The target was a bacterial protein containing an MTH538 TIR-like domain. Its site was an exposed strand edge flanked by helices bearing aromatic, aliphatic and charged side chains.

Target sequence: MLRRVYFSYYFVQDIERFYVVRNSWAFHDIEEANIIDTAEFERIKQSGDKTVYQWIDDHLVDTSATVVLIGTETLNRPYVKHEIMESYKRGNAIIGVYIHNVRNMRTSLTSRKGEIHTIIGHTDQNEPIYFDEICDSIYDYVDDNGKKNMGEWIESAVEKKEIKVS

Starting minibinder, 77 residues: PVFVRKQPVVLDGKDYLIEVVFSEEEPNNRYLFLIDMETNEPVFVADKLTKENVDEILEVASNLSKEELIKFVKSKQ

All structures and binding outcomes here were predicted by computer rather than measured. Each design was built on the best so far, called the reference, and its mutations were carried forward only if it improved on that reference.

The first design had alanine in place of Glu19, which hydrogen-bonded to target Tyr19 and formed a salt bridge with Arg22, and glycine in place of Glu24, which touched target Val52. Modeling suggested a large loss of affinity. Alanine still touched Tyr19, but the polar bonds and the Val52 contact vanished, as did binder Val4's backbone bonds to target Thr38. Losing Glu19's charge pair probably contributed.

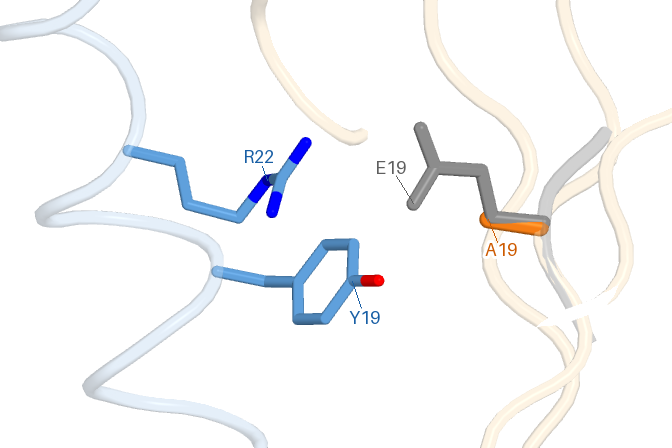
Alanine in place of Glu19 near target Tyr19 and Arg22, with the old side chain gray, the new one orange and target residues blue. Throughout, dashed lines are the polar contacts of just the one model drawn; a bond that most other predictions lack is treated as absent in the text.

The second design put serine in place of Pro1, which lay against target Ile36, Val52, Trp55 and Ile56, and leucine in place of Glu41, the salt-bridge partner of target Lys147. The pair likely disfavored complex formation strongly. Serine only grazed the target and leucine found no lasting partner. A small polar residue presumably suited that hydrophobic patch poorly.

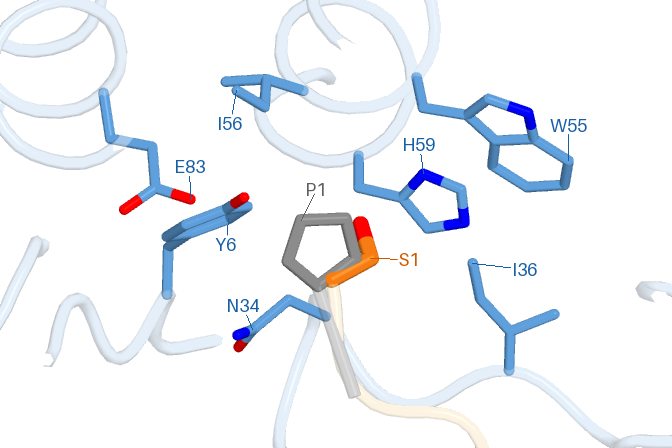
Serine in place of Pro1 near target Ile36, Trp55 and Ile56.

Next came leucine in place of Phe22, glutamine in place of Glu25, phenylalanine in place of Ile35 and alanine in place of Asn40. On the target, the originals had touched, respectively, Thr38 and Phe41; Arg77 and Tyr79; Tyr19 and Asn23; and Asn23. Predicted binding was sharply down. Leucine kept only Phe41, and the others made glancing contacts. Thinner packing and the lost Arg77 salt bridge were plausible causes.

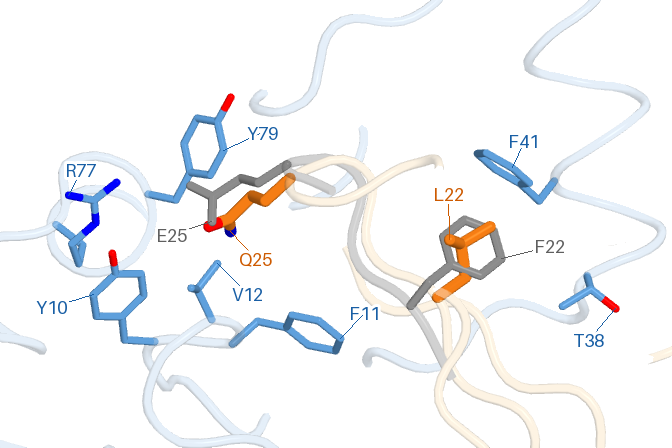
Glutamine in place of Glu25 and leucine in place of Phe22, with target Phe41, Arg77 and Tyr79.

The fourth design had threonine in place of Val2, valine in place of Phe22, lysine in place of Ser23 and histidine in place of Asn40. Val2 had touched target Tyr9 and Phe11 and paired its backbone with Asn34 and Ile36; Ser23 also met Phe11. Modeled affinity fell steeply. Lysine and histidine preserved the old contacts, but threonine lost Tyr9 and Asn34, and valine lost target Thr38 and Phe41, suggesting weaker strand pairing and packing.

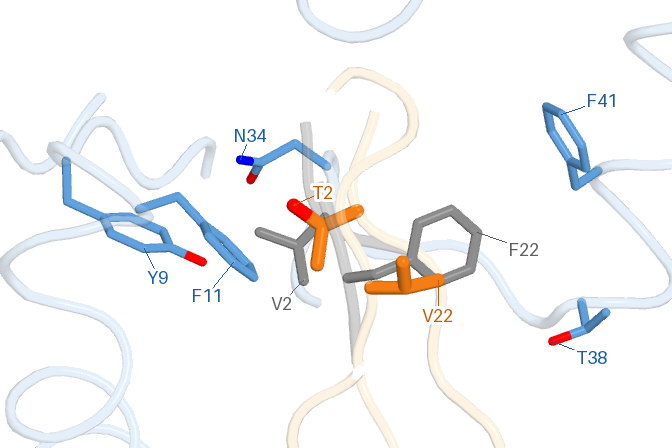
Threonine in place of Val2 and valine in place of Phe22, with target Tyr9, Phe11 and Phe41.

The fifth design put methionine in place of Val21, which sat against target Phe11, Ile15 and Tyr19, and leucine in place of Glu26, which touched target Val12. Complex formation was likely much less favorable. Both kept their partners, so local contacts did not explain the result, although binder Glu41 lost its bridge to target Lys147.

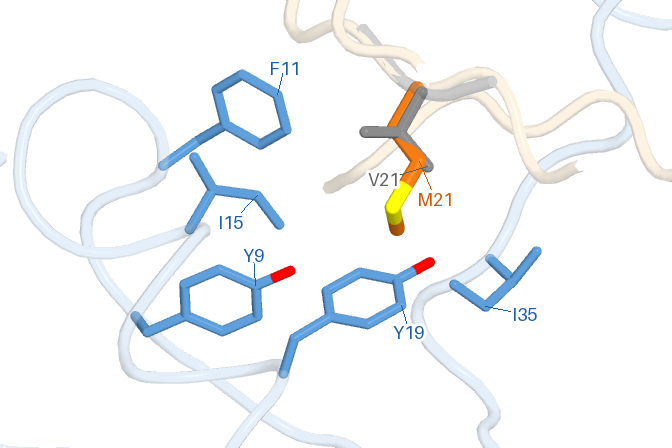
Methionine in place of Val21 near target Phe11, Ile15 and Tyr19.

The sixth design combined threonine in place of Phe3, glutamine in place of Glu19, tyrosine in place of Glu25 and phenylalanine in place of Tyr31. Phe3 had covered target Ile36, Phe41 and Trp55, Tyr31 met target Phe11 and Ile15, and both glutamates paired with arginines. The computed call was binding far down. Threonine barely reached the target and both salt bridges disappeared, although glutamine hydrogen-bonded to target Tyr19 and Arg22 and both new rings found packing. Lost bulk at position 3 and lost charge may both have mattered.

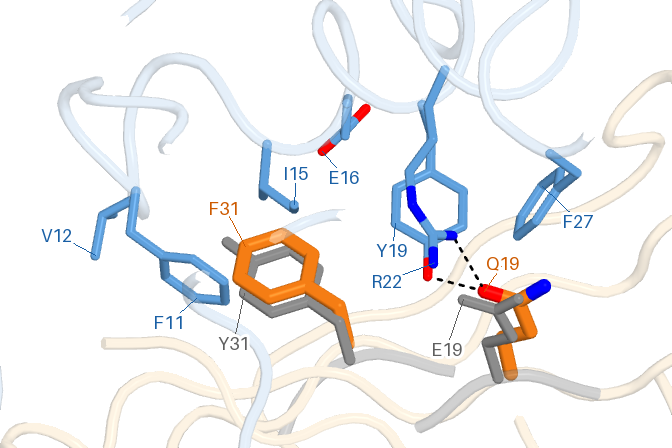
Phenylalanine in place of Tyr31 and glutamine in place of Glu19, with target Phe11, Ile15, Tyr19 and Arg22.

Then came isoleucine in place of Val21, serine in place of Glu25, valine in place of Phe33 and serine in place of Thr39. Phe33 had spanned target Ile15, Glu16, Tyr19 and Met105, whereas Thr39 only brushed target Asn23. Modeling suggested much weaker affinity. Isoleucine kept the old partners, but Val33 reached only Tyr19 and Ser25 held nothing steadily. The shorter side chains probably left the surface poorly covered.

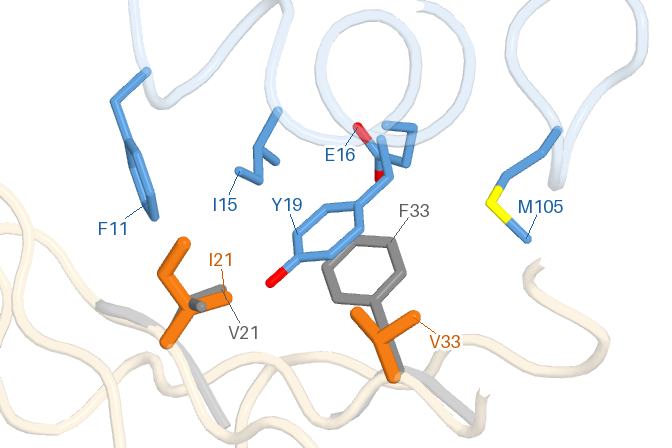
Isoleucine in place of Val21 and valine in place of Phe33, with target Ile15, Tyr19 and Met105.

The eighth design carried phenylalanine in place of Val2, alanine in place of Arg5, isoleucine in place of Glu19 and tryptophan in place of Phe22. Arg5 had only skimmed target Thr38; the others engaged the target's strand edge, Arg22 and Phe41, respectively. The set likely disfavored complex formation severely. The binder could not be placed reliably, leaving no contacts to interpret.

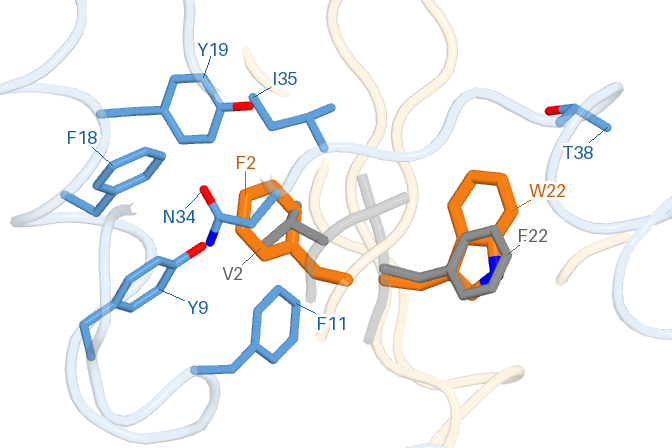
Phenylalanine in place of Val2 and tryptophan in place of Phe22, with target Tyr9, Phe11 and Thr38.

The ninth design had lysine in place of Glu19, the partner of target Arg22, and methionine in place of Arg30, which grazed target Thr38 and Glu42. Predicted binding was down. Lysine lay near Arg22 but paired with target Glu32, and methionine brushed target Phe41. The binder shifted, losing the backbone pairing of its Val2. Repulsion between the positive charges may have encouraged the move.

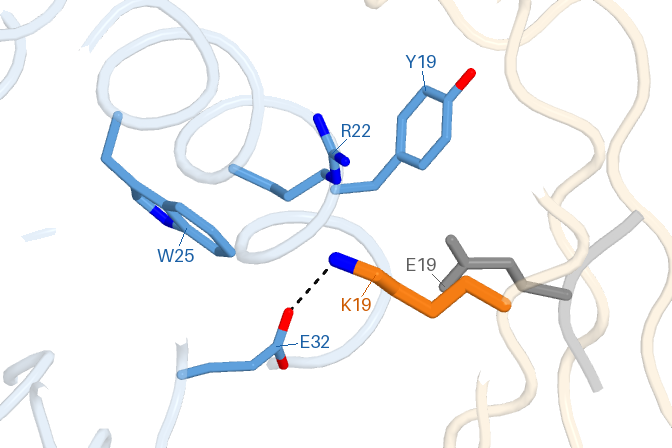
Lysine in place of Glu19 near target Tyr19, Arg22 and Glu32.

The tenth design put leucine in place of Tyr31, which rested on target Phe11 and Ile15, and asparagine in place of Ala46, which scarcely met target Arg106. In the model, the binder lost affinity. Leucine kept both partners and added target Glu16, while asparagine held none. The cause was unclear, though binder Val45 lost Glu16 and binder Glu41 lost its salt bridge.

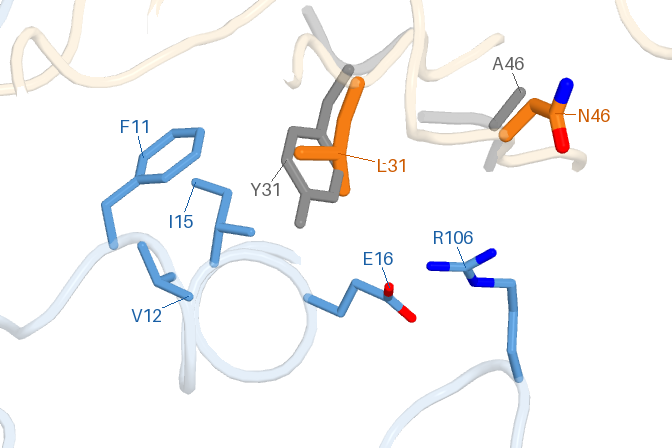
Leucine in place of Tyr31 and asparagine in place of Ala46, with target Phe11, Ile15 and Arg106.

The eleventh design had leucine in place of Pro1, which touched target Ile36, Val52, Trp55 and Ile56, and asparagine in place of Glu26, which touched target Val12. The pair likely favored complex formation, and this design became the reference. Leucine gave up Val52 but kept the rest and added target Tyr6, Asn34 and His59; asparagine made no stable contact. Fuller coverage of the hydrophobic patch was the probable benefit, though neither mutation was tested alone.

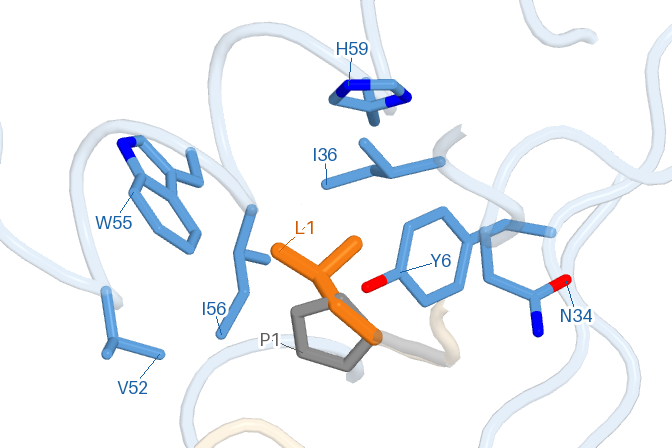
Leucine in place of Pro1 among target Tyr6, Ile36, Trp55, Ile56 and His59.

Onto this reference went phenylalanine in place of Val4, glycine in place of Glu19, methionine in place of Phe33 and glutamate in place of Asp47. Val4 had paired with target Ile36 and Thr38, Glu19 and Phe33 shared target Tyr19, and Asp47 bridged to target Arg106. Predicted binding was sharply down. No dependable complex emerged, but glycine, a poor strand former, may have unsettled the binder's sheet.

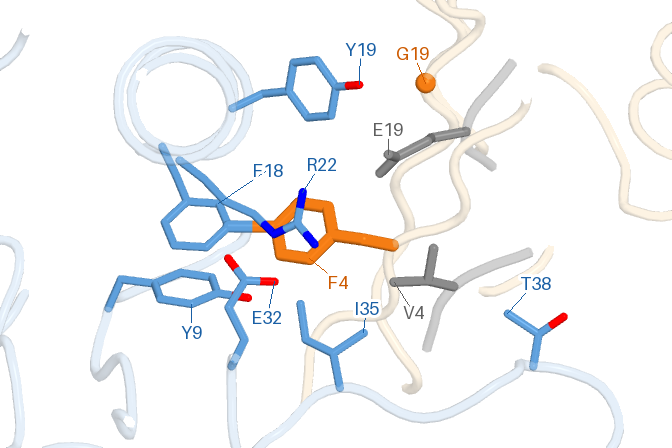
Phenylalanine in place of Val4 and glycine in place of Glu19, with target Tyr19, Arg22, Ile35 and Thr38.

The thirteenth design had tyrosine in place of Phe3, methionine in place of Glu19, tyrosine in place of Glu41 and glutamine in place of Asp47. Phe3 had occupied hydrophobic surface, and the acids paired with target Arg22, Lys147 and Arg106. Modeling suggested a large affinity loss. The binding geometry was uncertain, but removing acids that faced basic residues was a plausible cause.

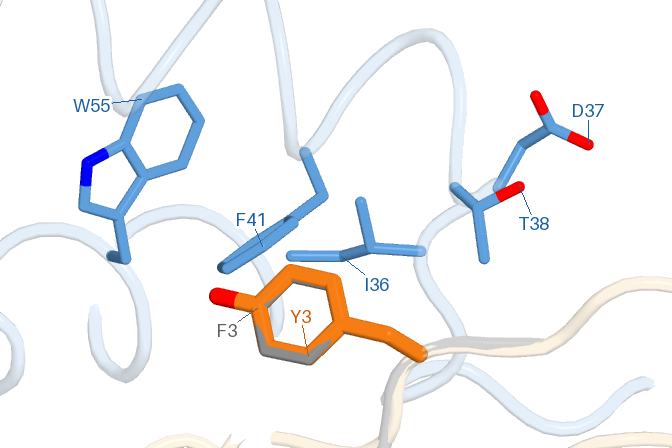
Tyrosine in place of Phe3, with target Ile36, Phe41 and Trp55.

Next were alanine in place of Leu1, isoleucine in place of Val21, arginine in place of Glu25 and tyrosine in place of Phe33. Leu1 had covered the patch around target Trp55, Val21 and Phe33 shared target Ile15 and Tyr19, and Glu25 paired with target Arg77. Together they likely disfavored complex formation greatly. Without a trustworthy structure, lost packing at position 1 and repulsion from Arg77 remained conjectures.

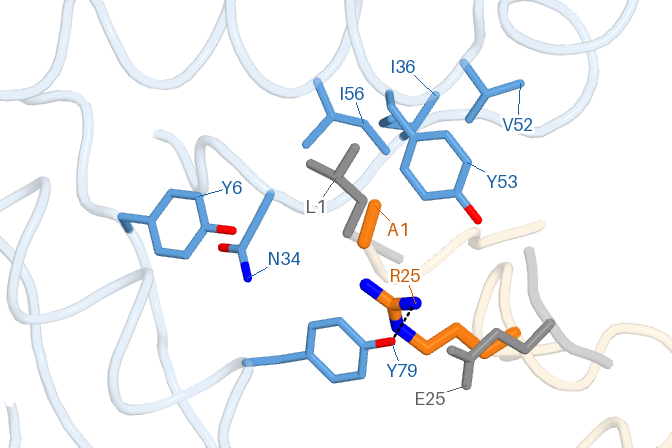
Alanine in place of Leu1 and arginine in place of Glu25, with target Ile36, Ile56 and Tyr79.

The fifteenth design put leucine in place of Phe3, proline in place of Glu19, glutamine in place of Glu25 and threonine in place of Val45. Phe3 had reached target Phe41 and Trp55, the glutamates held their arginines, and Val45 touched target Glu16, Met105 and Arg106. The computed call was binding far down. Leu3 packed against target Ile35 instead, both salt bridges went, threonine lost Glu16, and binder Leu1 lost part of its patch. Proline, lacking an amide hydrogen, may also have distorted its strand.

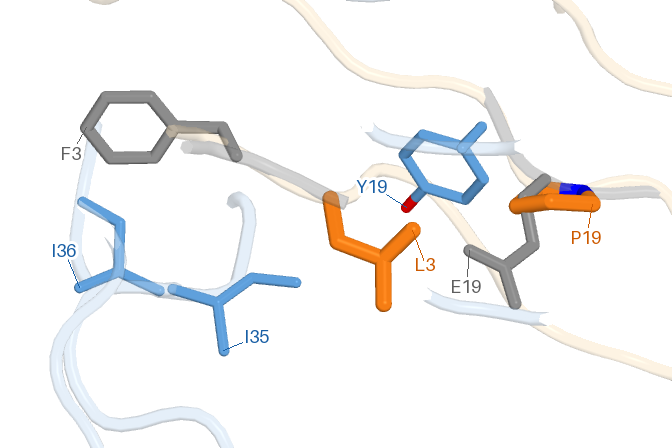
Leucine in place of Phe3 and proline in place of Glu19 near target Tyr19, Ile35 and Ile36, with the old binder overlaid on the new pose.

The sixteenth design had histidine in place of Leu1, methionine in place of Glu19, aspartate in place of Glu25 and lysine in place of Asn26. The first three had engaged the target's Trp55 patch, Arg22 and Arg77; Asn26 had no regular partner. Modeled affinity dropped greatly. The binder's position was unresolved, though a more polar residue on the patch and disrupted charge pairing could both have hurt.

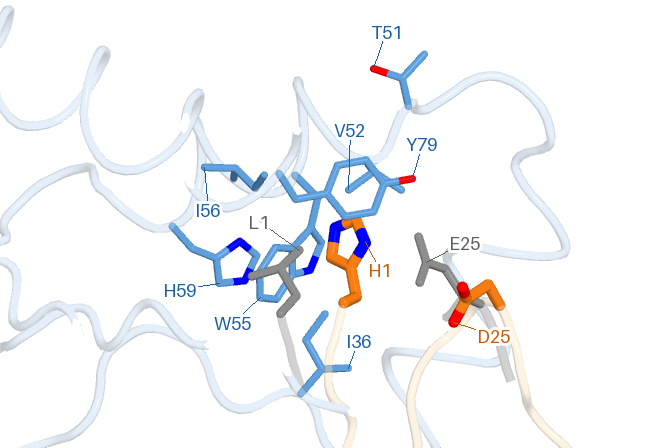
Histidine in place of Leu1 and aspartate in place of Glu25, with target Trp55, His59 and Tyr79.

The seventeenth design put isoleucine in place of Val21, which met target Phe11, Ile15 and Tyr19, and glycine in place of Asn40, which now touched target Ala26 and made a backbone hydrogen bond to Asn23. The pair likely disfavored complex formation. Isoleucine kept all its partners, while glycine only grazed target Asn23 and Phe27. Lost contact at position 40 or subtle crowding at 21 could have been responsible.

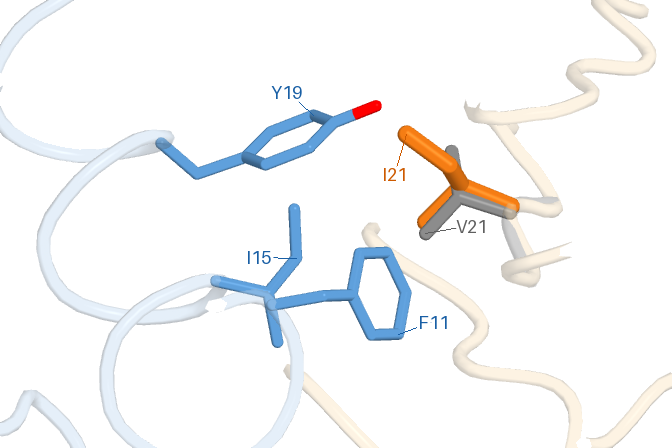
Isoleucine in place of Val21 near target Phe11, Ile15 and Tyr19.

The eighteenth design had methionine in place of both Val2 and Phe3, and lysine in place of both Glu59 and Asn63. Val2's side chain had touched target Phe11, Phe3 met target Ile36, Phe41 and Trp55, and the other two sat on a helix without steady target contact. Predicted binding was up, making this the reference. Met2 kept Phe11 and the backbone pairing while adding target Phe18, Tyr19 and Ile35. Met3 lost Trp55, and the lysines found no partner. Met2's longer, flexible reach was a plausible explanation, but its contribution was not isolated.

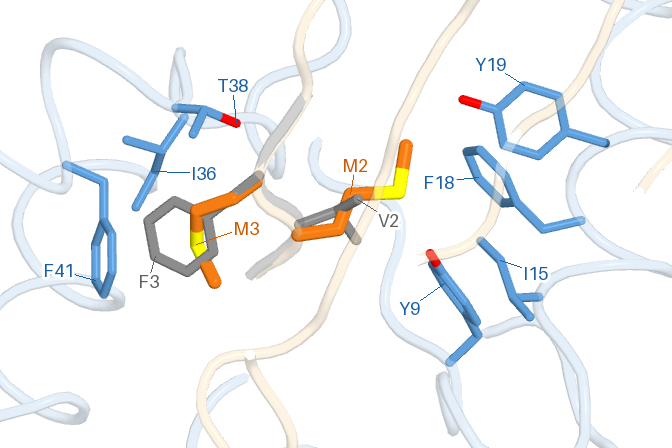
Methionine in place of Val2 and of Phe3, with target Phe18, Tyr19, Ile36 and Phe41.

That design was the best overall, differing from the start by Leu1, Met2, Met3, Asn26, Lys59 and Lys63.

Final sequence: LMMVRKQPVVLDGKDYLIEVVFSEENPNNRYLFLIDMETNEPVFVADKLTKENVDEILKVASKLSKEELIKFVKSKQ

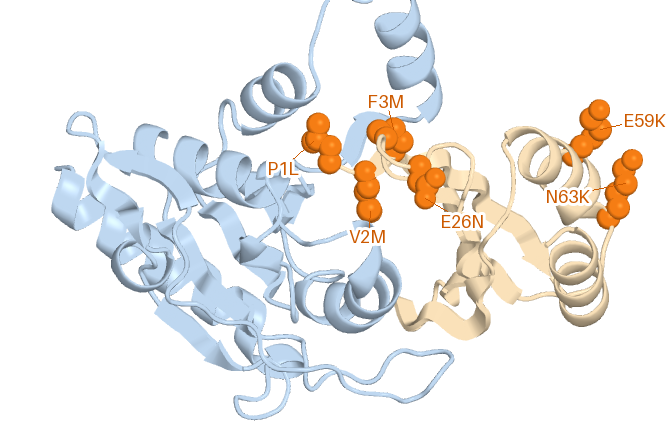
The final complex, with the target pale blue, the binder pale orange and side chains that differ from the start as orange spheres.

The predictions favored a binder whose first strand paired with target Asn34, Ile36 and Thr38 through the backbone at positions 2 and 4. That end of the binder did best with sizeable hydrophobic side chains: leucine at 1 on the Trp55 patch, methionine at 2 reaching target Phe18 and Tyr19, and methionine or phenylalanine at 3. Binder Val21, Tyr31 and Phe33 covered the target helix around Ile15, while binder Phe22 met target Phe41. Around this core, binder Glu19, Glu25, Glu41 and Asp47 matched target Arg22, Arg77, Lys147 and Arg106, respectively.

The predictions disfavored designs with small or polar residues at positions 1 to 3, larger ones at 21, smaller ones at 22 or 33, or any replacement tried for Glu19 or Glu25. Because mutations always came in groups, each preference was an inference about what this target wanted.